Designing a minibinder against an ArsR-type helix-turn-helix domain

The target was an HTH arsR-type domain-containing protein from Chloroflexota. Proteins of the ArsR family are typically DNA-binding transcription regulators. The sequence used here may be one domain of the full protein.

Target sequence: MTSATRKPTNVSMDESIKALLQSKVNSFIKWDLVRFFHDTPHAKDTADNIARYIGRDLRTVEHELESLVESDILLVERVSDMSVYYLINDSPTRELIHRFMEACHDRNFRVKVINQVIQAMQFSPRHDF

Every structure and every outcome described here came from computer prediction; nothing was measured in a laboratory, and whether any of these designs binds is unknown.

The site on the target was built mainly from two helical stretches. One ran from Phe28 to Asp39 and offered Phe28, Ile29 and Trp31 beside the charged Asp32 and Arg35. The other ran from Arg107 to Gln122, with Arg107 and Arg110 near one end and Val111, Ile114, Ile118 and Met121 further along. Ile54, Arg56 and Asp57 lined a nearby edge. The surface was therefore a greasy groove with a rim of charges, many of them positive.

The binder was a minibinder of 88 residues. In the modelled starting complex, its Tyr31, Phe32, Leu47 and Phe51 sat against the greasy parts, while its Glu34 and Glu43 paired with target arginines. Each step below was made on the working design, meaning the best design so far, and was compared with it.

Starting binder: MSEEEKREMKRIAKRLFRLIRRAEERGRRNYFFERFAELDEEEFVYLIEAFSKIDPESLIKEFSFEDSEYRAIFRLFMELIRLIRRSR

In silico complex, binder last:
Amino acid sequence: MTSATRKPTNVSMDESIKALLQSKVNSFIKWDLVRFFHDTPHAKDTADNIARYIGRDLRTVEHELESLVESDILLVERVSDMSVYYLINDSPTRELIHRFMEACHDRNFRVKVINQVIQAMQFSPRHDF
Amino acid sequence: MSEEEKREMKRIAKRLFRLIRRAEERGRRNYFFERFAELDEEEFVYLIEAFSKIDPESLIKEFSFEDSEYRAIFRLFMELIRLIRRSR
């Protein structure tokens, strides 16, 4: 007779967060954007305003917002000829983002995330004009 | 990297931390640099070494800041990264 085996708890970083960082939140700008929408969960705003709030260049923020829409983190809608962005309403996605943001309060975890994003940036394609 | 180069890197990193904190105290928040504010100097140096693995051109494209003070801080950050890359 064999006892049920409990899956070990990952002390450092769970697989859902790793996947988030590998494919969706794979730049520091995207991390800034996810933090913004986590901290202001009812925000619906233009790229221009969002760029001002997080202290980043507008053109770069526009590009990364569209990437987050493509990866199902954000939604976009047209309001009076302007595009407004907001956090997807999907509960599992919101819960994953919350867990990620809460874990980032720990210094050791945050250093690991920084390294993960650095790795992602080393291998991410870059768009040139 | 020699022990003298490591000490110089740590000195520059401490100056960067102080400049970042001063900008934040004046109400000039920047999400990117905030993630370093609670780290000690050894952690910051470790992260600067990790950043040095990214192509400098890619870092410049990623970190276009509108605030002139943060642009100046980022230039010093990039000088440190270039120094690390040359010492390899």

The first step was K10R, in helix 1 of the binder. It was predicted to be tolerated, scoring about level with the starting design, which remained the working design. Neither the old lysine nor the new arginine held a lasting contact with the target. Both are long and positively charged, so a small effect is unsurprising.

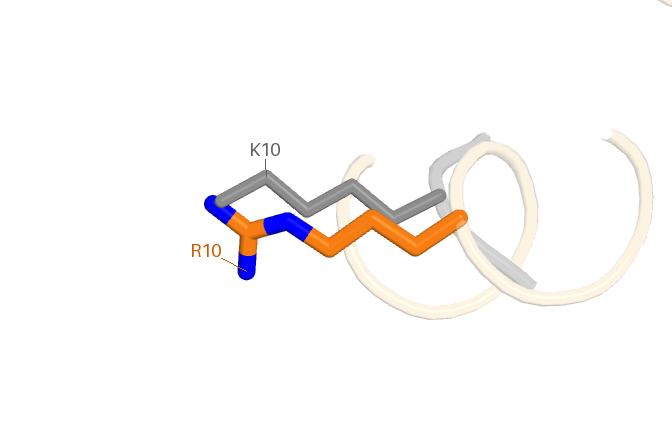
Close-up of K10R, with the old side chain in gray and the new one in orange; no target residue is close enough to be drawn. Only one of the repeated predictions is pictured each time, with dashes for its possible hydrogen bonds; the text counts only contacts that most of the models share.

The next step was F36H, in helix 2. This mutation was predicted to be strongly damaging, and the working design stayed as it was. Binder Phe36 had rested against target Ile114, whereas His36 made only marginal contact with it. Binder Arg35 next door also lost its contact with Phe28 and its backbone hydrogen bond to Arg110. A likely reason is that histidine is smaller and more polar than phenylalanine, a poor exchange beside isoleucine.

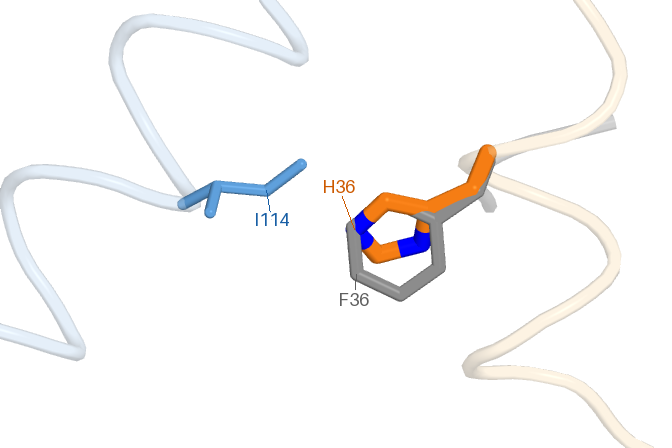
Close-up of F36H beside target residue Ile114.

R35H came next, one position earlier in helix 2. It scored about level with the working design, which was kept. Binder Arg35 had lain against Phe28, Trp31 and Ile114 and formed a salt bridge with Asp32, but it also sat near the like-charged Arg56. His35 kept Trp31, a hydrogen bond to Asp32 and the backbone bond to Arg110, while losing Phe28 and Ile114. The losses and the relief from like charge may have roughly cancelled.

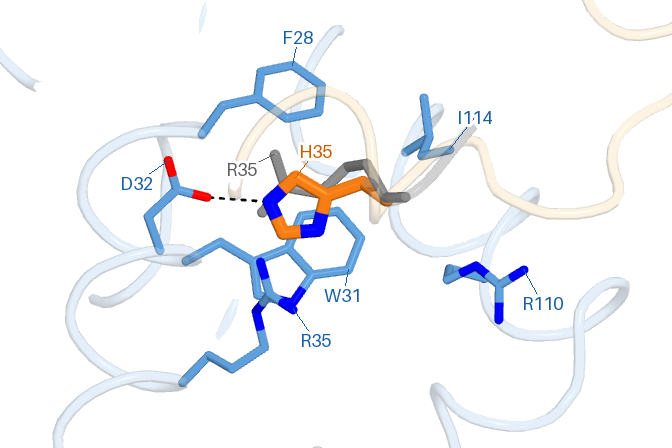
Close-up of R35H with target residues Phe28, Trp31, Asp32, Arg35, Arg110 and Ile114.

The same position was then changed to leucine, R35L. This mutation was superior by the score, and it was carried forward. Leu35 kept the contacts with Phe28, Trp31 and Ile114, added one with target Arg35, and retained the backbone bond to Arg110. The salt bridge with Asp32 was gone, as was the nearby like charge of Arg56. An uncharged, greasy side chain probably suited these largely greasy neighbors better.

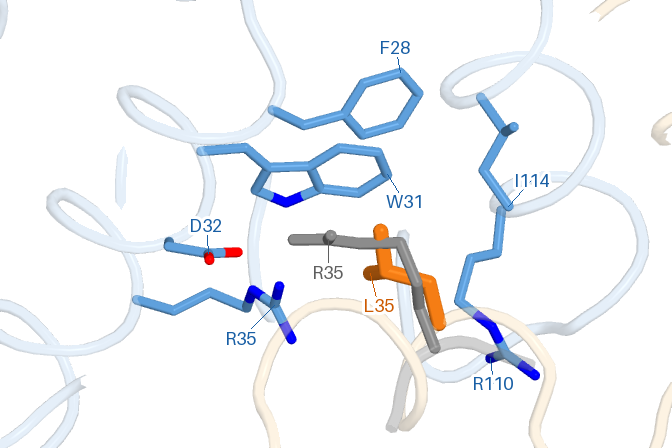
Close-up of R35L with target residues Phe28, Trp31, Asp32, Arg35, Arg110 and Ile114.

E62H followed, in helix 4. It outperformed the working design in silico and replaced it. The contacts hardly changed: both side chains hydrogen-bonded to the backbone of Phe28 and Ile29 and touched Ile29 and Met121, and both residues kept a backbone bond to Arg56. His62 exchanged contact with Phe28 for contact with Ser27. One possible benefit was the loss of a negative charge, since Glu62 had sat near target Glu64 in the starting complex.

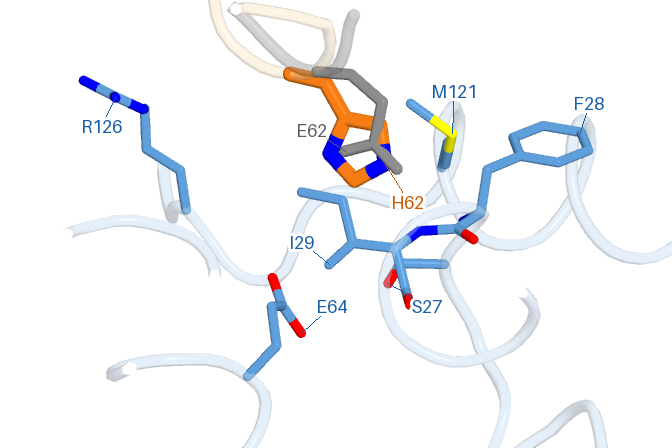
Close-up of E62H with target residues Ser27, Phe28, Ile29, Glu64, Met121 and Arg126.

The next mutation was E43L, in helix 3. It was inferior by the score, and Glu43 was retained. That glutamate had formed a salt bridge with target Arg107; Leu43 lay against Val111 instead. Giving up a charge partner for arginine probably cost more than the new greasy contact returned. Some of binder His62's contacts with Phe28 and Ile29 also disappeared.

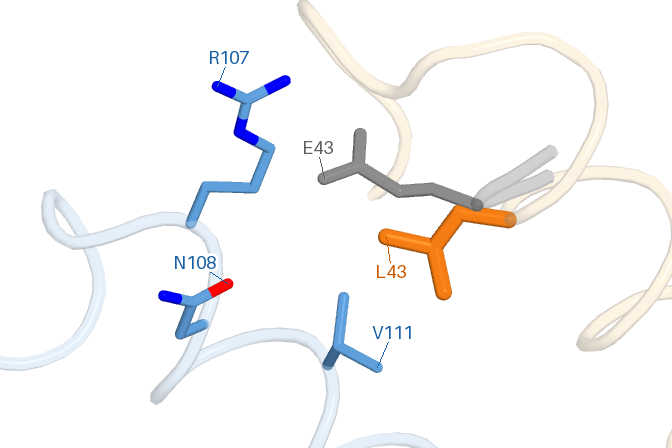
Close-up of E43L with target residues Arg107, Asn108 and Val111.

K53L was tried near the end of helix 3. It underperformed in silico, so Lys53 stayed. The lysine had only grazed target Gln122, and the leucine settled more firmly against it, so the local change does not explain the result. Away from the mutation, His62 lost its contacts with Ile29 and Met121 and its bond to the backbone of Phe28, which may account for part of the drop.

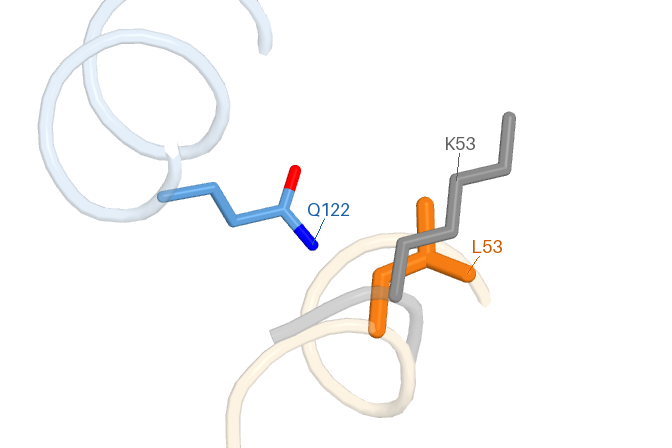
Close-up of K53L beside target residue Gln122.

Three mutations then came together: E42D in helix 3, S58R in helix 4 and E66P in a loop. The set was predicted to be advantageous and became the working design. Residue 42 had no lasting target contact before or after. Arg58 gained hydrogen bonds to the backbone of Met121 and Ser124 and to the side chain of Ser124, where Ser58 had made none. Pro66 kept contact with Arg56 and added Gly55, but lost a backbone bond to Gly55. It also removed a negative charge from beside Asp57, a plausible help. No single mutation can take the credit, because the three were never separated.

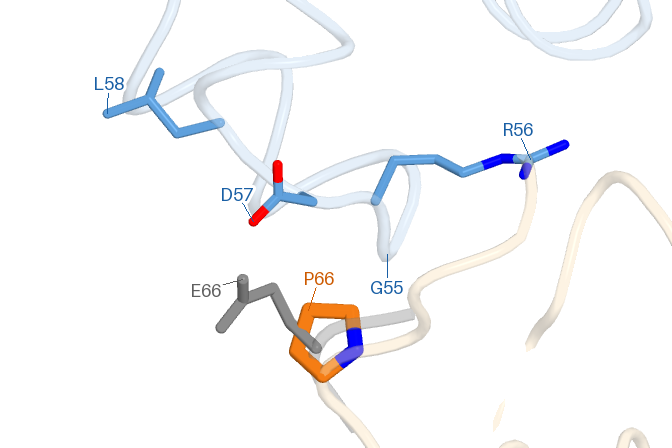
Close-up of E66P with target residues Gly55, Arg56, Asp57 and Leu58.

F63D, in a loop, was the next step. It was predicted to be damaging, and Phe63 was kept. The phenylalanine had touched Phe28 and Arg56; Asp63 only brushed Asp57. A small, charged side chain could not replace the aromatic contact, and it probably fared poorly near another aspartate. New contacts between other binder residues and target Phe129 did not make up the difference.

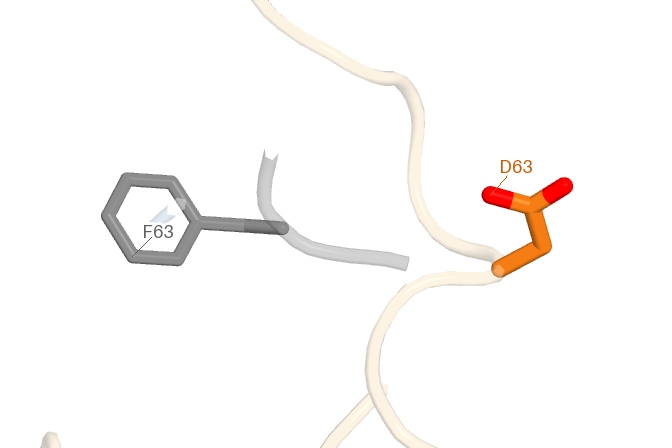
Close-up of F63D, with the old binder laid onto the new pose; no target residue is close enough to be drawn.

Next came Y31E, F51L and K53G as a set. It was far inferior by the score, and the working design stood. The model could not place this variant on the target with confidence, so there were no new contacts to interpret. Tyr31 and Phe51 had both touched several target residues, but this step cannot say which change mattered most.

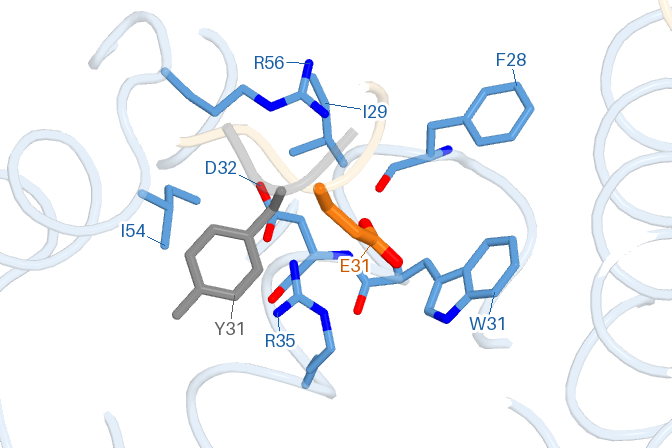
Close-up of Y31E with target residues Phe28, Ile29, Trp31, Asp32, Arg35, Ile54 and Arg56.

A50V, in helix 3, followed. It was predicted to be strongly damaging, and Ala50 was kept. Both side chains touched Ile118, so the direct contact does not explain the size of the drop. Valine is bulkier, and the space may have been too tight for it. Elsewhere, Leu39 lost Arg107 and Ile54 lost Gln122, although Asp40 gained a salt bridge with Arg107.

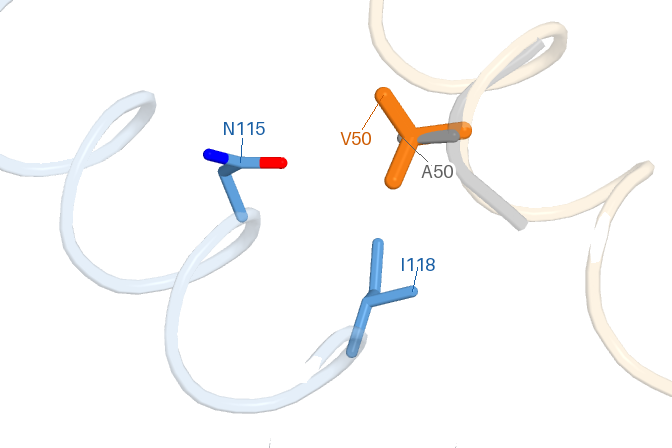
Close-up of A50V with target residues Asn115 and Ile118.

The next set was E34L, F63Y and F65E. Together they underperformed in silico by a wide margin and were dropped. Glu34 had formed a salt bridge with target Arg35, but Leu34 only skimmed Arg110. Tyr63 lost the contacts Phe63 had made with Phe28 and Arg56, and Glu65 gave up contact with Arg56 for a slight touch on Gly55. The lost contacts at all three positions fit the result, but their shares cannot be divided.

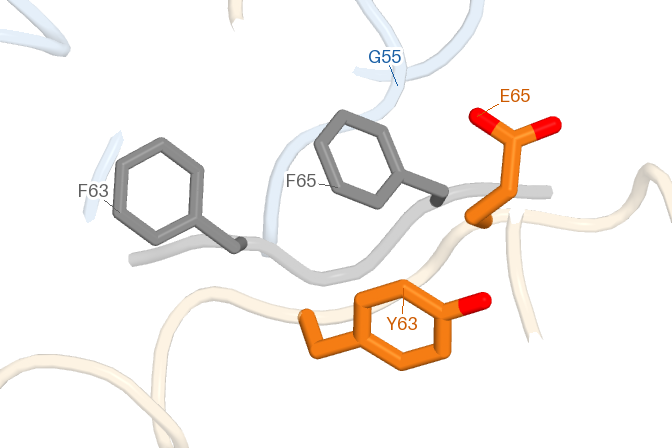
Close-up of F63Y and F65E, with the old binder laid onto the new pose, beside target residue Gly55.

F36L returned to helix 2. This mutation, made alone, was predicted to be strongly damaging, and Phe36 remained. In the working design neither side chain held a lasting target contact, so the explanation is not direct. Neighboring Leu35 lost Phe28, target Arg35 and its backbone bond to Arg110. Perhaps the larger aromatic ring helped hold that stretch of the binder in place.

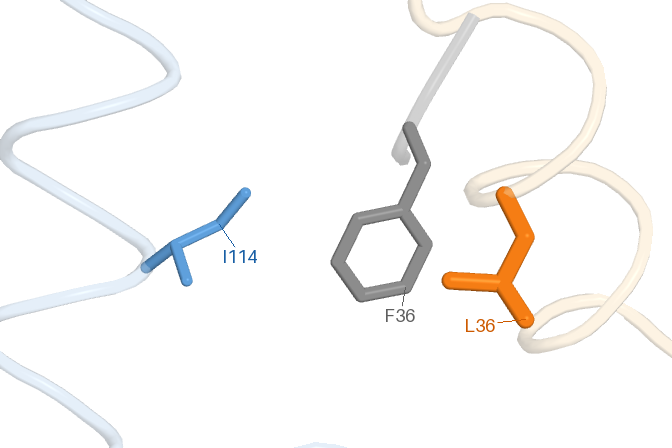
Close-up of F36L beside target residue Ile114.

F36P, Y46W and S64A were then combined. The set was far inferior by the score, and the working design was unchanged. Trp46 kept Tyr46's contacts with Val111 and Asn115 but lost the hydrogen bond to Asn115. Residue 64 only grazed Asp57 in either form. Tyr31 lost Phe36 and Ile54 on the target. Proline fits poorly within a helix, so F36P may have contributed, though the set does not isolate it.

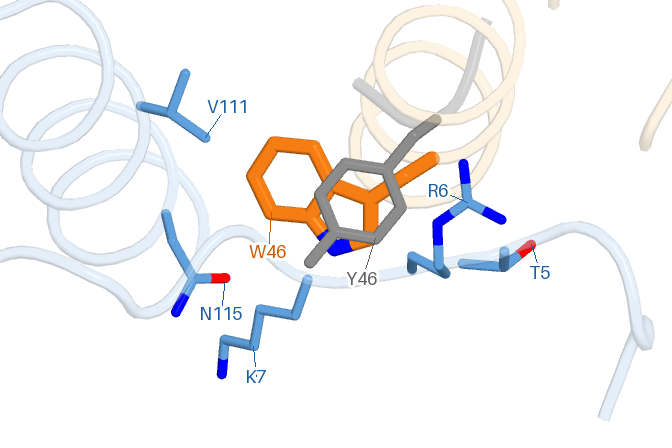
Close-up of Y46W with target residues Thr5, Arg6, Lys7, Val111 and Asn115.

Another set followed: L35E, F36Y and R58Y. It was predicted to be strongly damaging and was not kept. Glu35 formed salt bridges with target Arg35 and Arg110, but lost Phe28, Trp31 and Ile114. Tyr36 gained contact with Ile114, while Tyr58 exchanged Arg58's hydrogen bonds for contacts with Met121 and Pro125. New charge pairs evidently did not rescue the set, perhaps because greasy contact was lost at position 35.

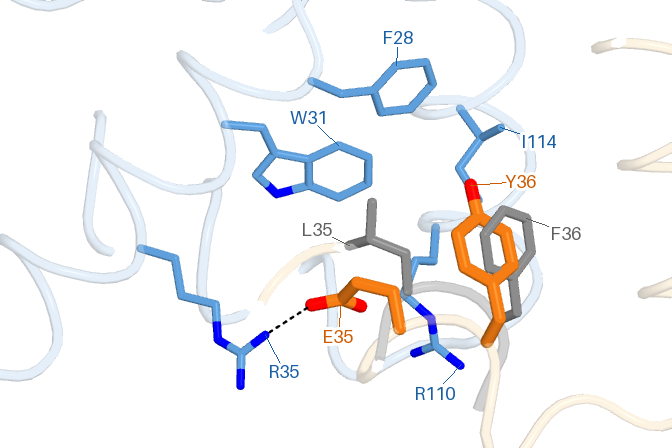
Close-up of L35E and F36Y with target residues Phe28, Trp31, Arg35, Arg110 and Ile114.

Y31E was next tested alone. It underperformed in silico by a wide margin, so Tyr31 stayed. The tyrosine had touched Asp32, Arg35, Phe36 and Ile54, with a backbone bond to Arg35. Glu31 held none of these, and the whole binder shifted on the target. Losing the aromatic ring and placing a negative charge near Asp32 is a reasonable explanation.

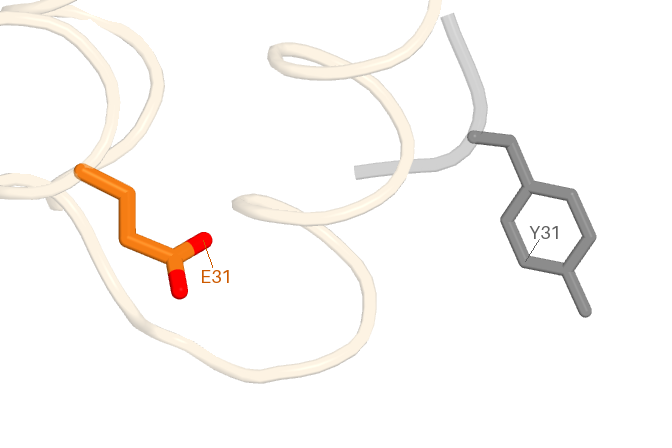
Close-up of Y31E, with the old binder laid onto the new pose; no target residue is close enough to be drawn.

Y31Q tested an uncharged polar side chain at the same position. It was inferior by the score, by a smaller margin than Y31E, and was not carried forward. Gln31 kept contact with Asp32 and Arg35 but lost Phe36, Ile54 and the backbone bond. Without a ring, it probably covered too little of the greasy surface.

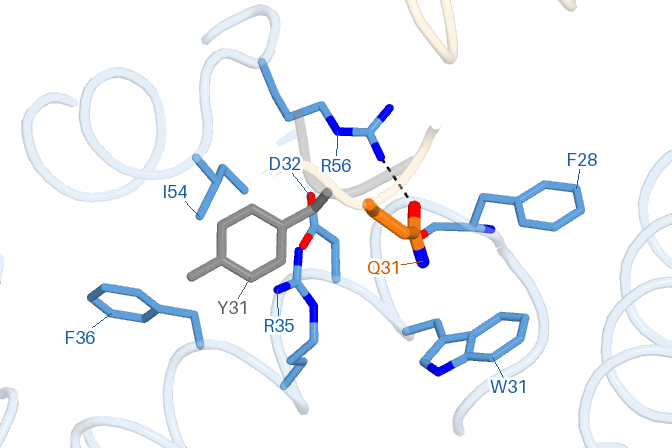
Close-up of Y31Q with target residues Phe28, Trp31, Asp32, Arg35, Phe36, Ile54 and Arg56.

The next step joined F32I, L35R and F36I. The set was predicted to be strongly damaging, and the working design held. Ile32 still touched Phe28, and Arg35 regained a salt bridge with Asp32, but it now lay near the like charge of target Arg35. The binder shifted, and Tyr31 lost contacts with target Arg35 and Phe36. That like charge may have hurt, but the three effects cannot be separated.

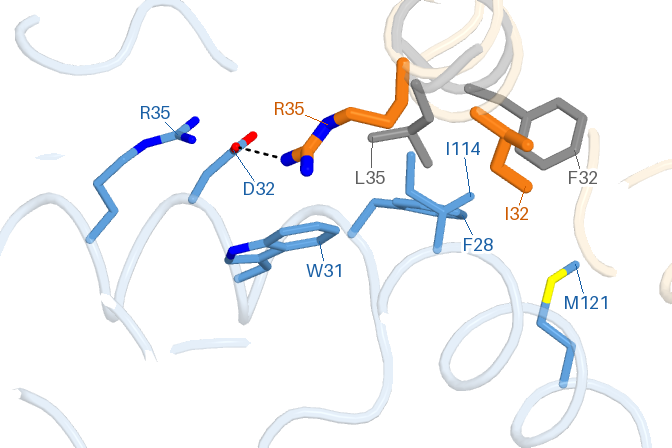
Close-up of L35R and F32I, with the old binder laid onto the new pose, and target residues Phe28, Trp31, Asp32, Arg35, Ile114 and Met121.

Y31W, L39V and F51D were also tried together. The set was far inferior by the score and was rejected. Again the model gave no trustworthy placement, so no new contacts could be read. Phe51 had lain against Phe28, Ile114 and Ile118, where a charged aspartate would be expected to fit badly. The step does not show whether tryptophan alone would have served at position 31.

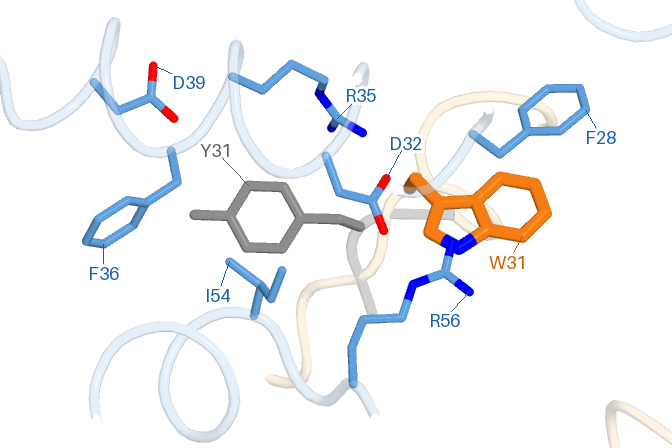
Close-up of Y31W, with the variant laid onto the earlier design's pose, and target residues Phe28, Asp32, Arg35, Phe36, Asp39, Ile54 and Arg56.

The best design overall was therefore the one carrying R35L, E62H, E42D, S58R and E66P. It was predicted to be far superior to the starting design, with a confidently modelled interface.

Final binder: MSEEEKREMKRIAKRLFRLIRRAEERGRRNYFFELFAELDEDEFVYLIEAFSKIDPERLIKHFSFPDSEYRAIFRLFMELIRLIRRSR

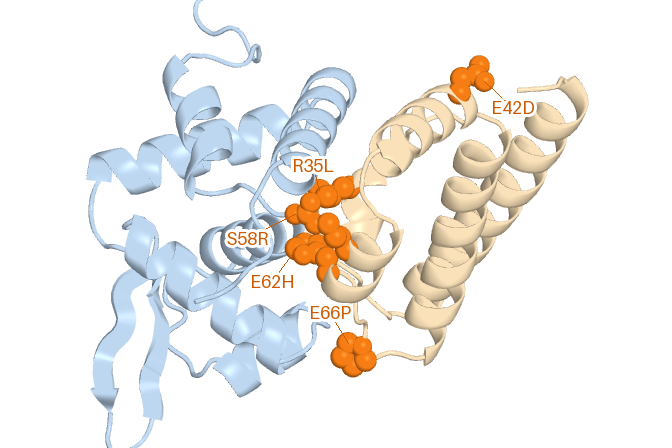
The whole final complex, with the target in pale blue, the binder in pale orange, and the side chains that differ from the start shown as orange spheres.

For this target, the predictions favored a greasy core with well-placed polar contacts around it. At position 31 they favored tyrosine: glutamine was worse and glutamate much worse, each tested alone. At 35, leucine beat arginine against Phe28, Trp31 and Ile114, and histidine was no better than arginine. Position 36 favored phenylalanine, since histidine and leucine each failed badly alone, even though its direct contact was slight or absent. Phenylalanine was also favored at 63, where aspartate was worse. Phe51 covered Phe28, Ile114 and Ile118, but was changed only in sets, so its own weight is uncertain.

Around that core, the predictions favored glutamate at 43 to pair with Arg107, and histidine over glutamate at 62. Position 50 favored small alanine over valine, and position 53 favored lysine over leucine. Arginine at 58 and proline at 66 came as part of a successful set, so their separate value remains open. The main things to avoid were charge in place of aromatic contact, extra bulk at 50, and the assumption that one more greasy contact must help: leucine gained such contacts at 43 and 53, and both designs were predicted to be worse.